Single substitutions in a nanobody against a DUF4031 domain-containing protein

The target is a DUF4031 domain-containing protein from Actinomycetes, and the sequence used here may be one domain of it: MTLYIDPPNWPGHGRMWSHLVSDVSFEELHAGAAAIGCPPRAFDGDHYDIPAERYADAVAAGAVEVGSKELVQRLTAAGLRRPKGRPRA

The binder is a nanobody, numbered sequentially along the chain, and the starting design was: EVQLQESGGGLVQAGGSLRLSCAASGSSISNYYVGWYRQAPGKQREVVAVITPSGLAFYVDSVKGRFTISRDNAKNTVYLQMNSLKPEDTAVYYCNVIDIERREFSEWGKGTLVTVSS

Structure prediction before any mutation:
């Protein structure tokens, strides 16, 4: 499992957030996020929202720290990029 | 819709082994992510292991090398083989389906108690 996470620099709901992604598959992402302790509701299209308090846990579990631009580049290159609000068929 | 029942818990000495079963009914479990979780007294429920529909297994560090999650889709059952048990493994163990489309867990069962004596 190789998941990627950006630093918790994103404000929201009175907290700071990171994004956890896979550059391989959503199967890897869902299983890896669950093994880190992410709740299913944290999934948002192509990533999991990780609160700053759990960032260290994700890195300790093996998530690779990258910048937000690289995170999007990896998603796009893998064909996993799902911009927010994309309608389902 | 999917109903899960945990079994296989018991009292065991440190260093011993147990195999937990998570029997599903109501629908096939073959396309689901299934996790084993545990809750010790006074603590939050925590993830132990997750198995994917394709059979890939993921573990938290505290159980790697000692616990094995597996699935038998023909029996509609997921297992947790627990070897080299430690007193710290004492907890009520639960299995649960992770419903990706609804972004929620299935309903939690009663669990199965594992007690590891020193």

Nothing here was tested at the bench; the structures, and every effect on binding, are a model's predictions.

The first candidate carried the substitution T52S, with the starting design as its parent. T52 sat in CDR2, where it hydrogen-bonded to the target's E27 and packed against it. T52S seems to enhance affinity, by prediction, and the candidate became the new parent. S52 kept both the hydrogen bond and the packing on E27. Nearby, the binder's P53 now packed on E27 as well, while V47 lost its contact with the target's A34. Serine is threonine without a methyl group, so a plausible reason is that the smaller residue kept the useful hydroxyl and let the loop sit closer.

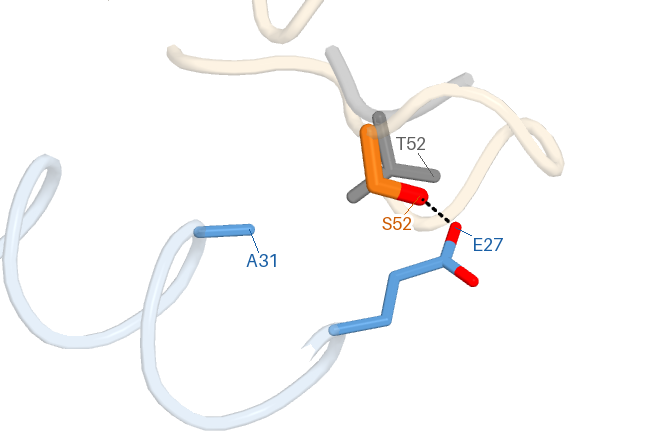
Close-up of T52S near the target's E27 and A31, with the old side chain in gray, the new one in orange and the target's residues in blue. These views use one predicted model apiece and draw its polar contacts as dashes; a bond that most other predictions lack is treated as absent in the text.

Next came V50W, also in CDR2. In the parent, V50 packed on three small helical residues of the target, A31, A34 and A35. The interface with the target after V50W is plausibly far less stable, according to the model, and the parent was kept. No trustworthy placement of W50 emerged, so there are no new contacts to describe. Tryptophan is much larger than valine, and the likely reason is that a surface already in close contact with valine had no room for it.

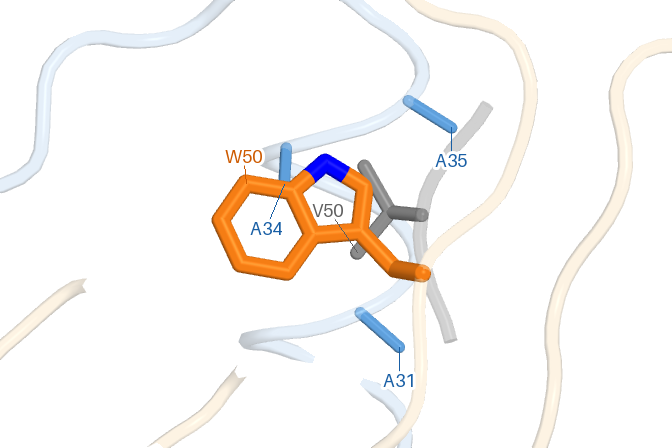
Close-up of V50W, with the target's A31, A34 and A35.

The third candidate tested I100L in CDR3. I100 packed on the target's H30. Our calculations indicated that I100L disfavored complex formation with the target, so the parent did not change. L100 still packed on H30, but the binder's R103, in the same loop, lost its packing on the target's P40. Isoleucine and leucine are equally greasy and equal in size, differing only in where they branch. Shape is therefore the likeliest cause, perhaps through a small shift of the loop.

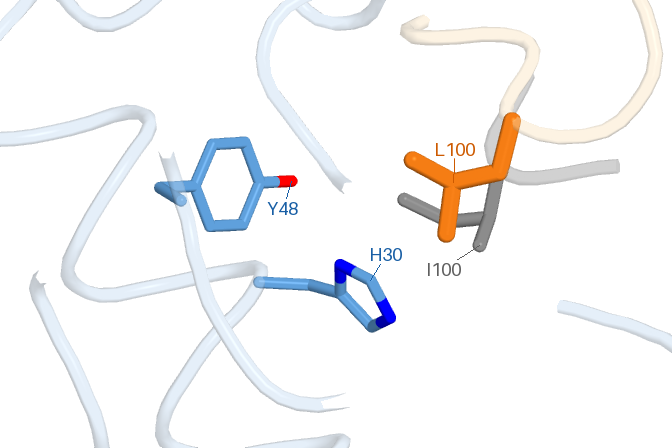
Close-up of I100L, with the target's H30 and Y48.

S52E returned to the position changed in the first trial. S52 was hydrogen-bonded to the target's E27 and packed on it. Set against the parent, S52E came out much worse in predicted binding and was not carried forward. The model gave no reliable position for E52. Here the chemistry offers a simple explanation: glutamate would put a second negative charge beside E27, and like charges repel.

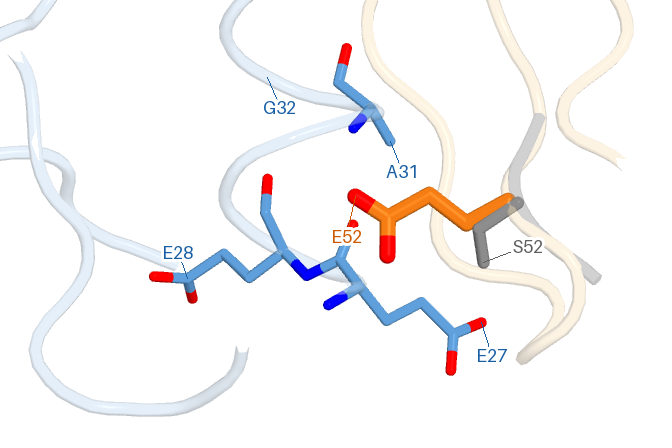
Close-up of S52E, laid onto the parent's pose, with the target's E27, E28, A31 and G32.

R103F replaced a charged CDR3 residue with an aromatic one. R103 packed on the target's P40 and R41. With R103F in place, predicted binding to the target was sharply diminished, and the parent stood. The model could not place F103 with any confidence, so which contacts failed is unknown. Phenylalanine is bulky and rigid and cannot hydrogen-bond through its side chain, which may suit this partly polar, positively charged spot poorly.

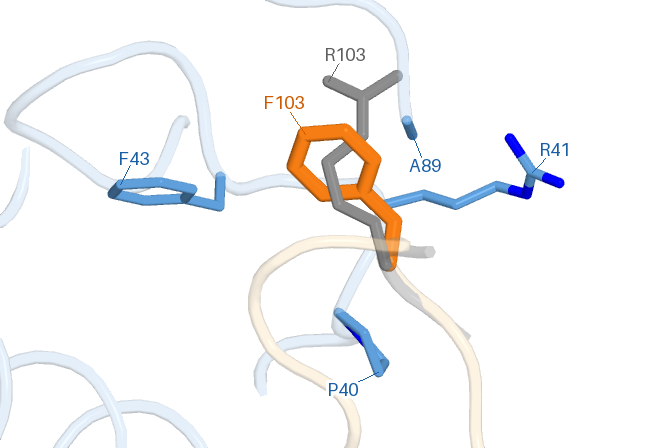
Close-up of R103F, laid onto the parent's pose, with the target's P40, R41, F43 and A89.

S52L then put a greasy side chain where S52 met the target's E27 through a hydrogen bond and packing. S52L yields a binder that, compared to the parent, is predicted to grip the target far less firmly, and it was dropped. Again no dependable pose was found for the new residue. Leucine has no hydroxyl with which to satisfy E27 and is larger than serine; either could account for the loss.

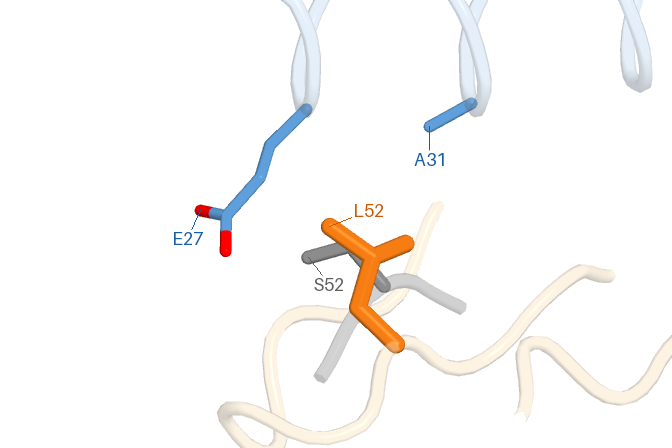
Close-up of S52L, with the target's E27 and A31.

L56V shortened a hydrophobic residue in CDR2. L56 packed on the target's E27, presumably through the carbon-rich part of that glutamate. L56V seems to diminish affinity strongly, in the model's estimate, so L56 remained in the parent. The position of V56 was too uncertain to read contacts from. Valine is one carbon shorter than leucine, and it may simply not have reached far enough.

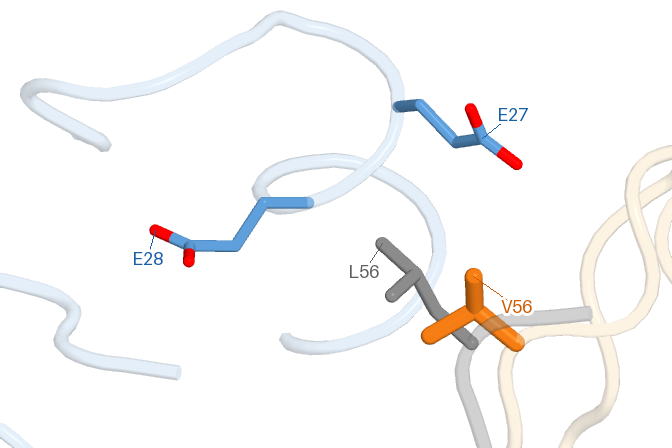
Close-up of L56V, with the target's E27 and E28.

P53A changed the proline beside S52. P53 packed on the target's E27, a contact that had appeared with T52S. The interface with the target after P53A is plausibly less stable, as modelled, and the parent was retained. A53 made only marginal contact with E27. Alanine is smaller and, unlike proline, does not stiffen the backbone, so lost contact, a looser loop or both could be involved.

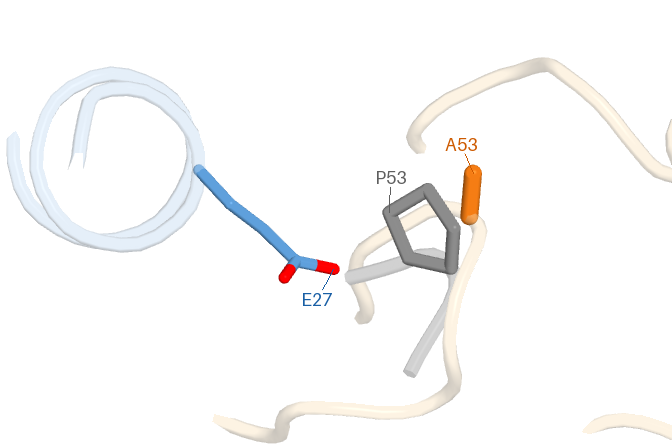
Close-up of P53A, with the target's E27.

S52K placed a positive charge at position 52, where S52 hydrogen-bonded to the target's E27 and packed on it. On paper, lysine and glutamate should attract. Our calculations indicated that S52K strongly disfavored complex formation with the target, and the parent carried on with serine. K52 had no well-defined pose. Opposite charge was evidently not enough in the model. Glutamate, leucine and lysine are all larger than serine and all lack its hydroxyl, which suggests that a small side chain with a hydroxyl matters more here than charge.

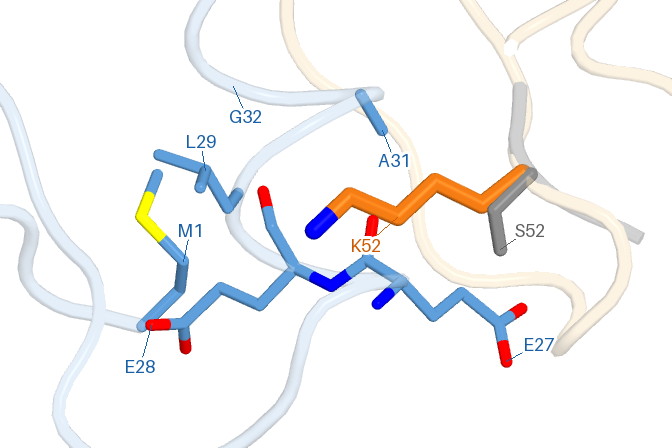
Close-up of S52K, laid onto the parent's pose, with the target's M1, E27, E28, L29, A31 and G32.

L56I revisited position 56, where L56 packed on the target's E27. This time the side chain kept its size and only its branching moved. Set against the parent, L56I came out worse in predicted binding, though not by as much as L56V had, and leucine stayed. I56 still packed on E27, so the listed contacts do not explain the drop. Both replacements branch right next to the backbone, as leucine does not, and that shape may be part of the problem.

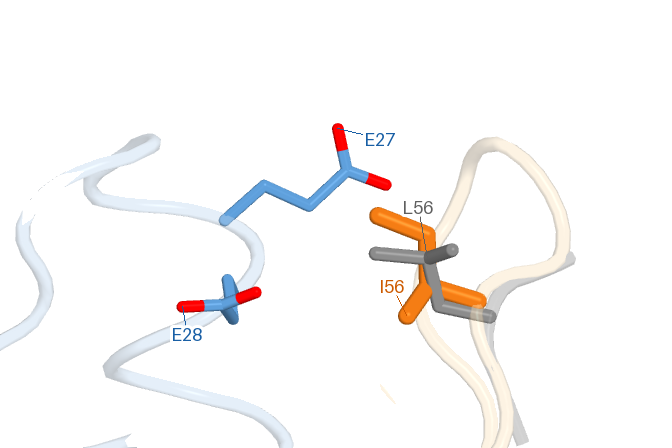
Close-up of L56I, with the target's E27 and E28.

V50L was a gentler enlargement at position 50 than tryptophan, adding a single carbon. V50 packed on the target's A31, A34 and A35. With V50L in place, predicted binding to the target was sharply diminished, and the parent kept its valine. L50 could not be positioned reliably. Taken with V50W, this suggests that the space facing these alanines is tight and tolerates little beyond valine's size.

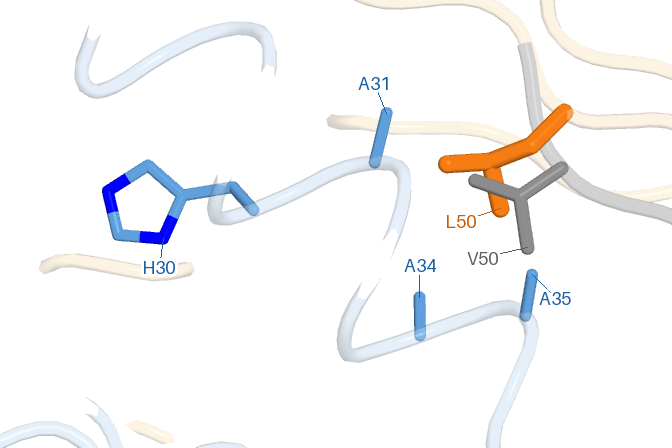
Close-up of V50L, with the target's H30, A31, A34 and A35.

R103G removed a whole side chain from CDR3. R103 packed on the target's P40 and R41. R103G yields a binder that, compared to the parent, is predicted to grip the target about as firmly; with no gain, the parent was left alone. G103 scarcely contacted P40 or R41. The arginine side chain therefore seems to add little net benefit, perhaps because its contacts are offset by its positive charge lying near that of R41. The trouble with R103F was then more likely what phenylalanine brought than what arginine took away.

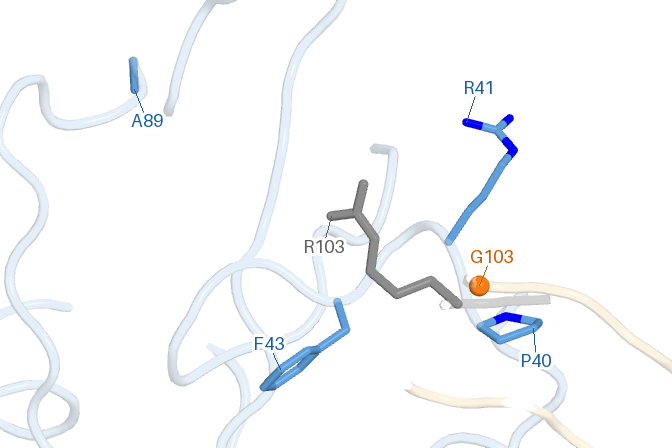
Close-up of R103G, with the target's P40, R41, F43 and A89.

I98R exchanged a greasy CDR3 residue for a long, charged one. I98 packed on the target's P40. I98R seems to diminish affinity, by prediction, so the isoleucine was kept. Yet R98 gained contacts: it packed on A34 as well as P40, and its side chain hydrogen-bonded to the backbone of C38. More contacts did not mean better predicted binding. One likely reason is that burying a charged group costs water contacts that the new hydrogen bond did not repay.

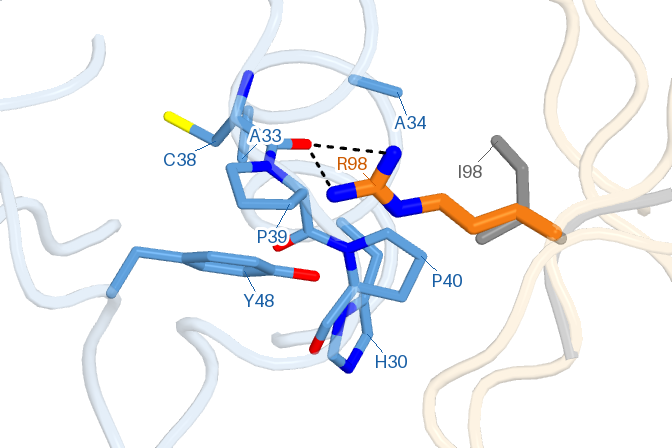
Close-up of I98R, with the target's H30, A33, A34, C38, P39, P40 and Y48.

Y33W altered CDR1. Y33 packed on the target's E27, H30 and A31, touching more target residues than most positions in the binder. The interface with the target after Y33W is plausibly far less stable, the model suggests, and the parent kept its tyrosine. W33 had no believable pose. Tryptophan is also aromatic, so aromaticity alone was not sufficient; its greater bulk, or the loss of tyrosine's hydroxyl, may be to blame.

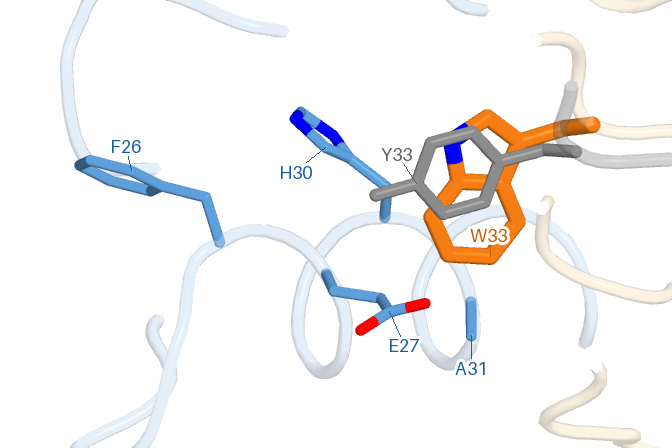
Close-up of Y33W, with the target's F26, E27, H30 and A31.

F105Y added one hydroxyl to an aromatic residue in CDR3. F105 packed on the target's P40. Our calculations indicated that F105Y favored complex formation with the target, and this candidate became the new parent, now carrying S52 and Y105. Y105 packed on P40 just as F105 had, so the contacts do not show where the gain came from. Tyrosine keeps the flat ring that suits proline, and its added polarity may sit more comfortably at the edge of an interface.

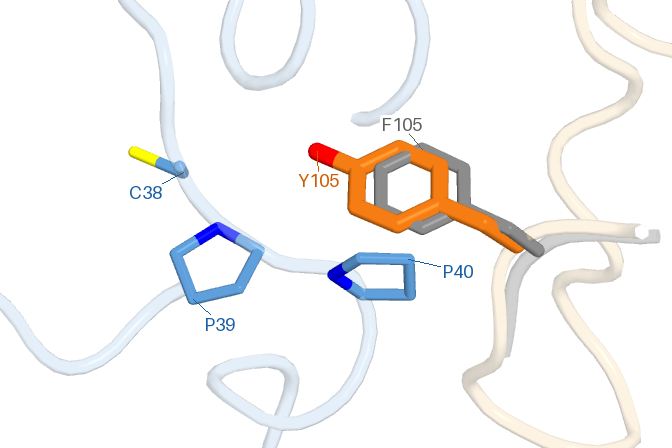
Close-up of F105Y, with the target's C38, P39 and P40.

S106G changed the neighboring residue. S106 made no lasting contact with the target. Set against the parent, S106G came out better in predicted binding and was carried forward, so the parent now held S52, Y105 and G106. G106 did not touch the target either. The one shift was in the binder's R103, which now packed on F43 instead of R41. Glycine is the most flexible residue, so the loop may have settled a little differently, but the contacts do not prove it.

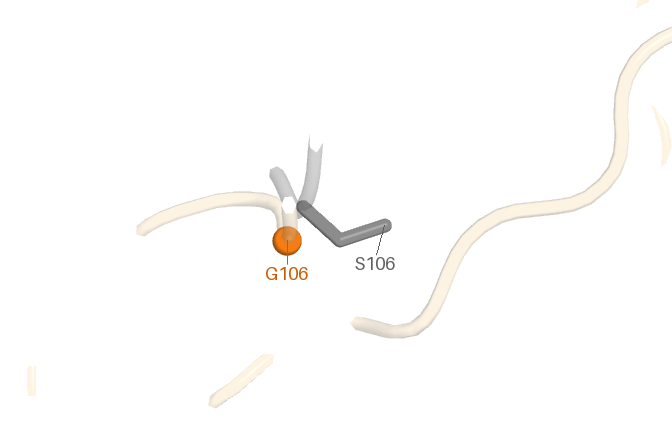
Close-up of S106G, where no target residue lies close enough to be drawn.

R103K kept the positive charge at position 103 but changed the side chain bearing it. In this parent, R103 packed on the target's P40 and F43, its backbone hydrogen-bonded to that of R41, and its side chain hydrogen-bonded to the backbones of R41 and F43. It also lay close to R41's like charge. With R103K in place, predicted binding to the target was preserved, and the parent was unchanged. K103 kept the backbone pairing with R41 and the side-chain hydrogen bond to F43's backbone, and it packed on R41 and F43. With lysine and glycine both tolerated, the exact side chain seems to matter little, provided it is not a bulky aromatic like phenylalanine.

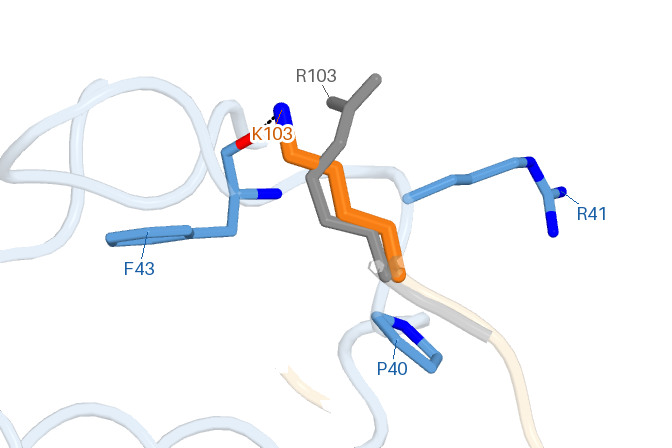
Close-up of R103K, with the target's P40, R41 and F43.

S54R put a long, positive residue in CDR2. S54 hydrogen-bonded to the target's E27 through both its backbone and its side chain. S54R yields a binder that, compared to the parent, is predicted to grip the target about as firmly, so serine stayed. R54 formed a salt bridge with E27 and packed on it, in place of the hydrogen bonds. Elsewhere, R103 packed on R41 again rather than F43. The attraction between opposite charges probably just made up for the hydrogen bonds that were lost.

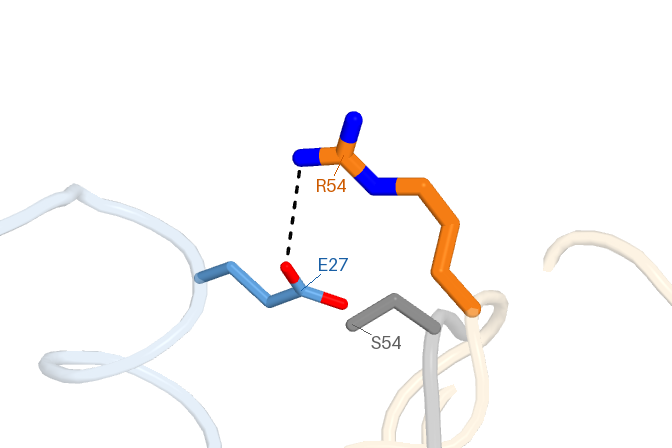
Close-up of S54R, with the target's E27.

P53H swapped the CDR2 proline for a larger, polar ring. P53 packed on the target's E27. P53H seems to leave affinity intact, by the model's reckoning, and the parent was not replaced. H53 only grazed E27, and the hydrogen bond from S54's backbone to E27 disappeared. Those losses would suggest weaker binding, so the contacts do not explain the even result. Since P53A also lost most of this contact yet fared worse, contact with E27 cannot be the whole story at position 53.

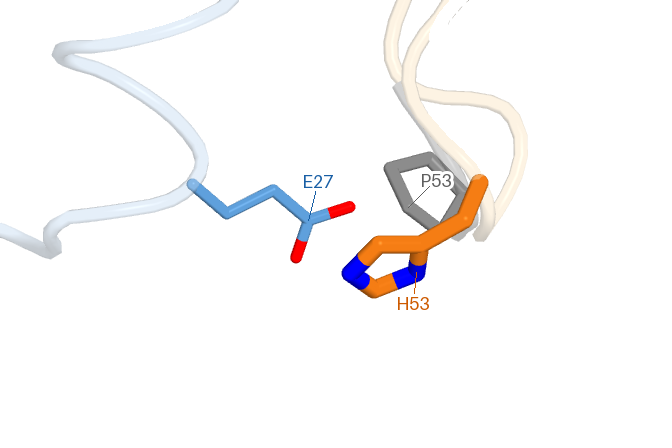
Close-up of P53H, with the target's E27.

The best design overall was therefore the parent carrying T52S, F105Y and S106G, and it was predicted to bind far better than the starting design: EVQLQESGGGLVQAGGSLRLSCAASGSSISNYYVGWYRQAPGKQREVVAVISPSGLAFYVDSVKGRFTISRDNAKNTVYLQMNSLKPEDTAVYYCNVIDIERREYGEWGKGTLVTVSS

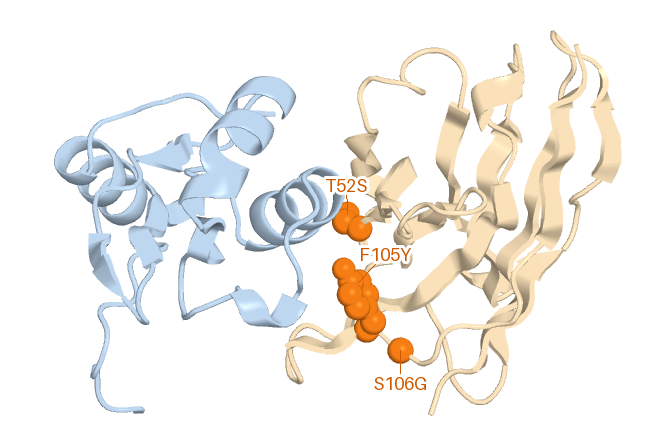
The whole final complex, with the target in pale blue, the binder in pale orange and the side chains that differ from the start as orange spheres.

What does this target want from a binder? The predictions favor a CDR2 that fits closely around E27 and the nearby alanines. Position 52 calls for a small residue with a hydroxyl: serine did better than threonine, while glutamate, leucine and lysine all did far worse. Position 50 wants valine rather than anything larger, and position 56 wants leucine rather than a residue that branches beside the backbone. Position 54 can meet E27 with either serine's hydrogen bonds or arginine's opposite charge. At position 53, proline and histidine came out level and alanine worse, for reasons that remain unclear.

In CDR1, Y33 lies across E27, H30 and A31, and tryptophan was a poor substitute. In CDR3, the predictions favor isoleucine at 98 against P40 and isoleucine at 100 against H30, with tyrosine at 105, also against P40. Position 103 is forgiving of arginine, lysine or glycine, but not phenylalanine. Glycine at 106 helped without touching the target, a reminder that residues outside the contact surface can still matter. V47, F58 and E104, which forms a salt bridge with the target's R41, also line the final interface, but they were never varied, so their importance is untested even in the model.

Above all, the predictions advise against adding bulk where the fit is already close, against placing negative charge beside E27, and against assuming that an extra contact or an opposite charge will improve binding by itself.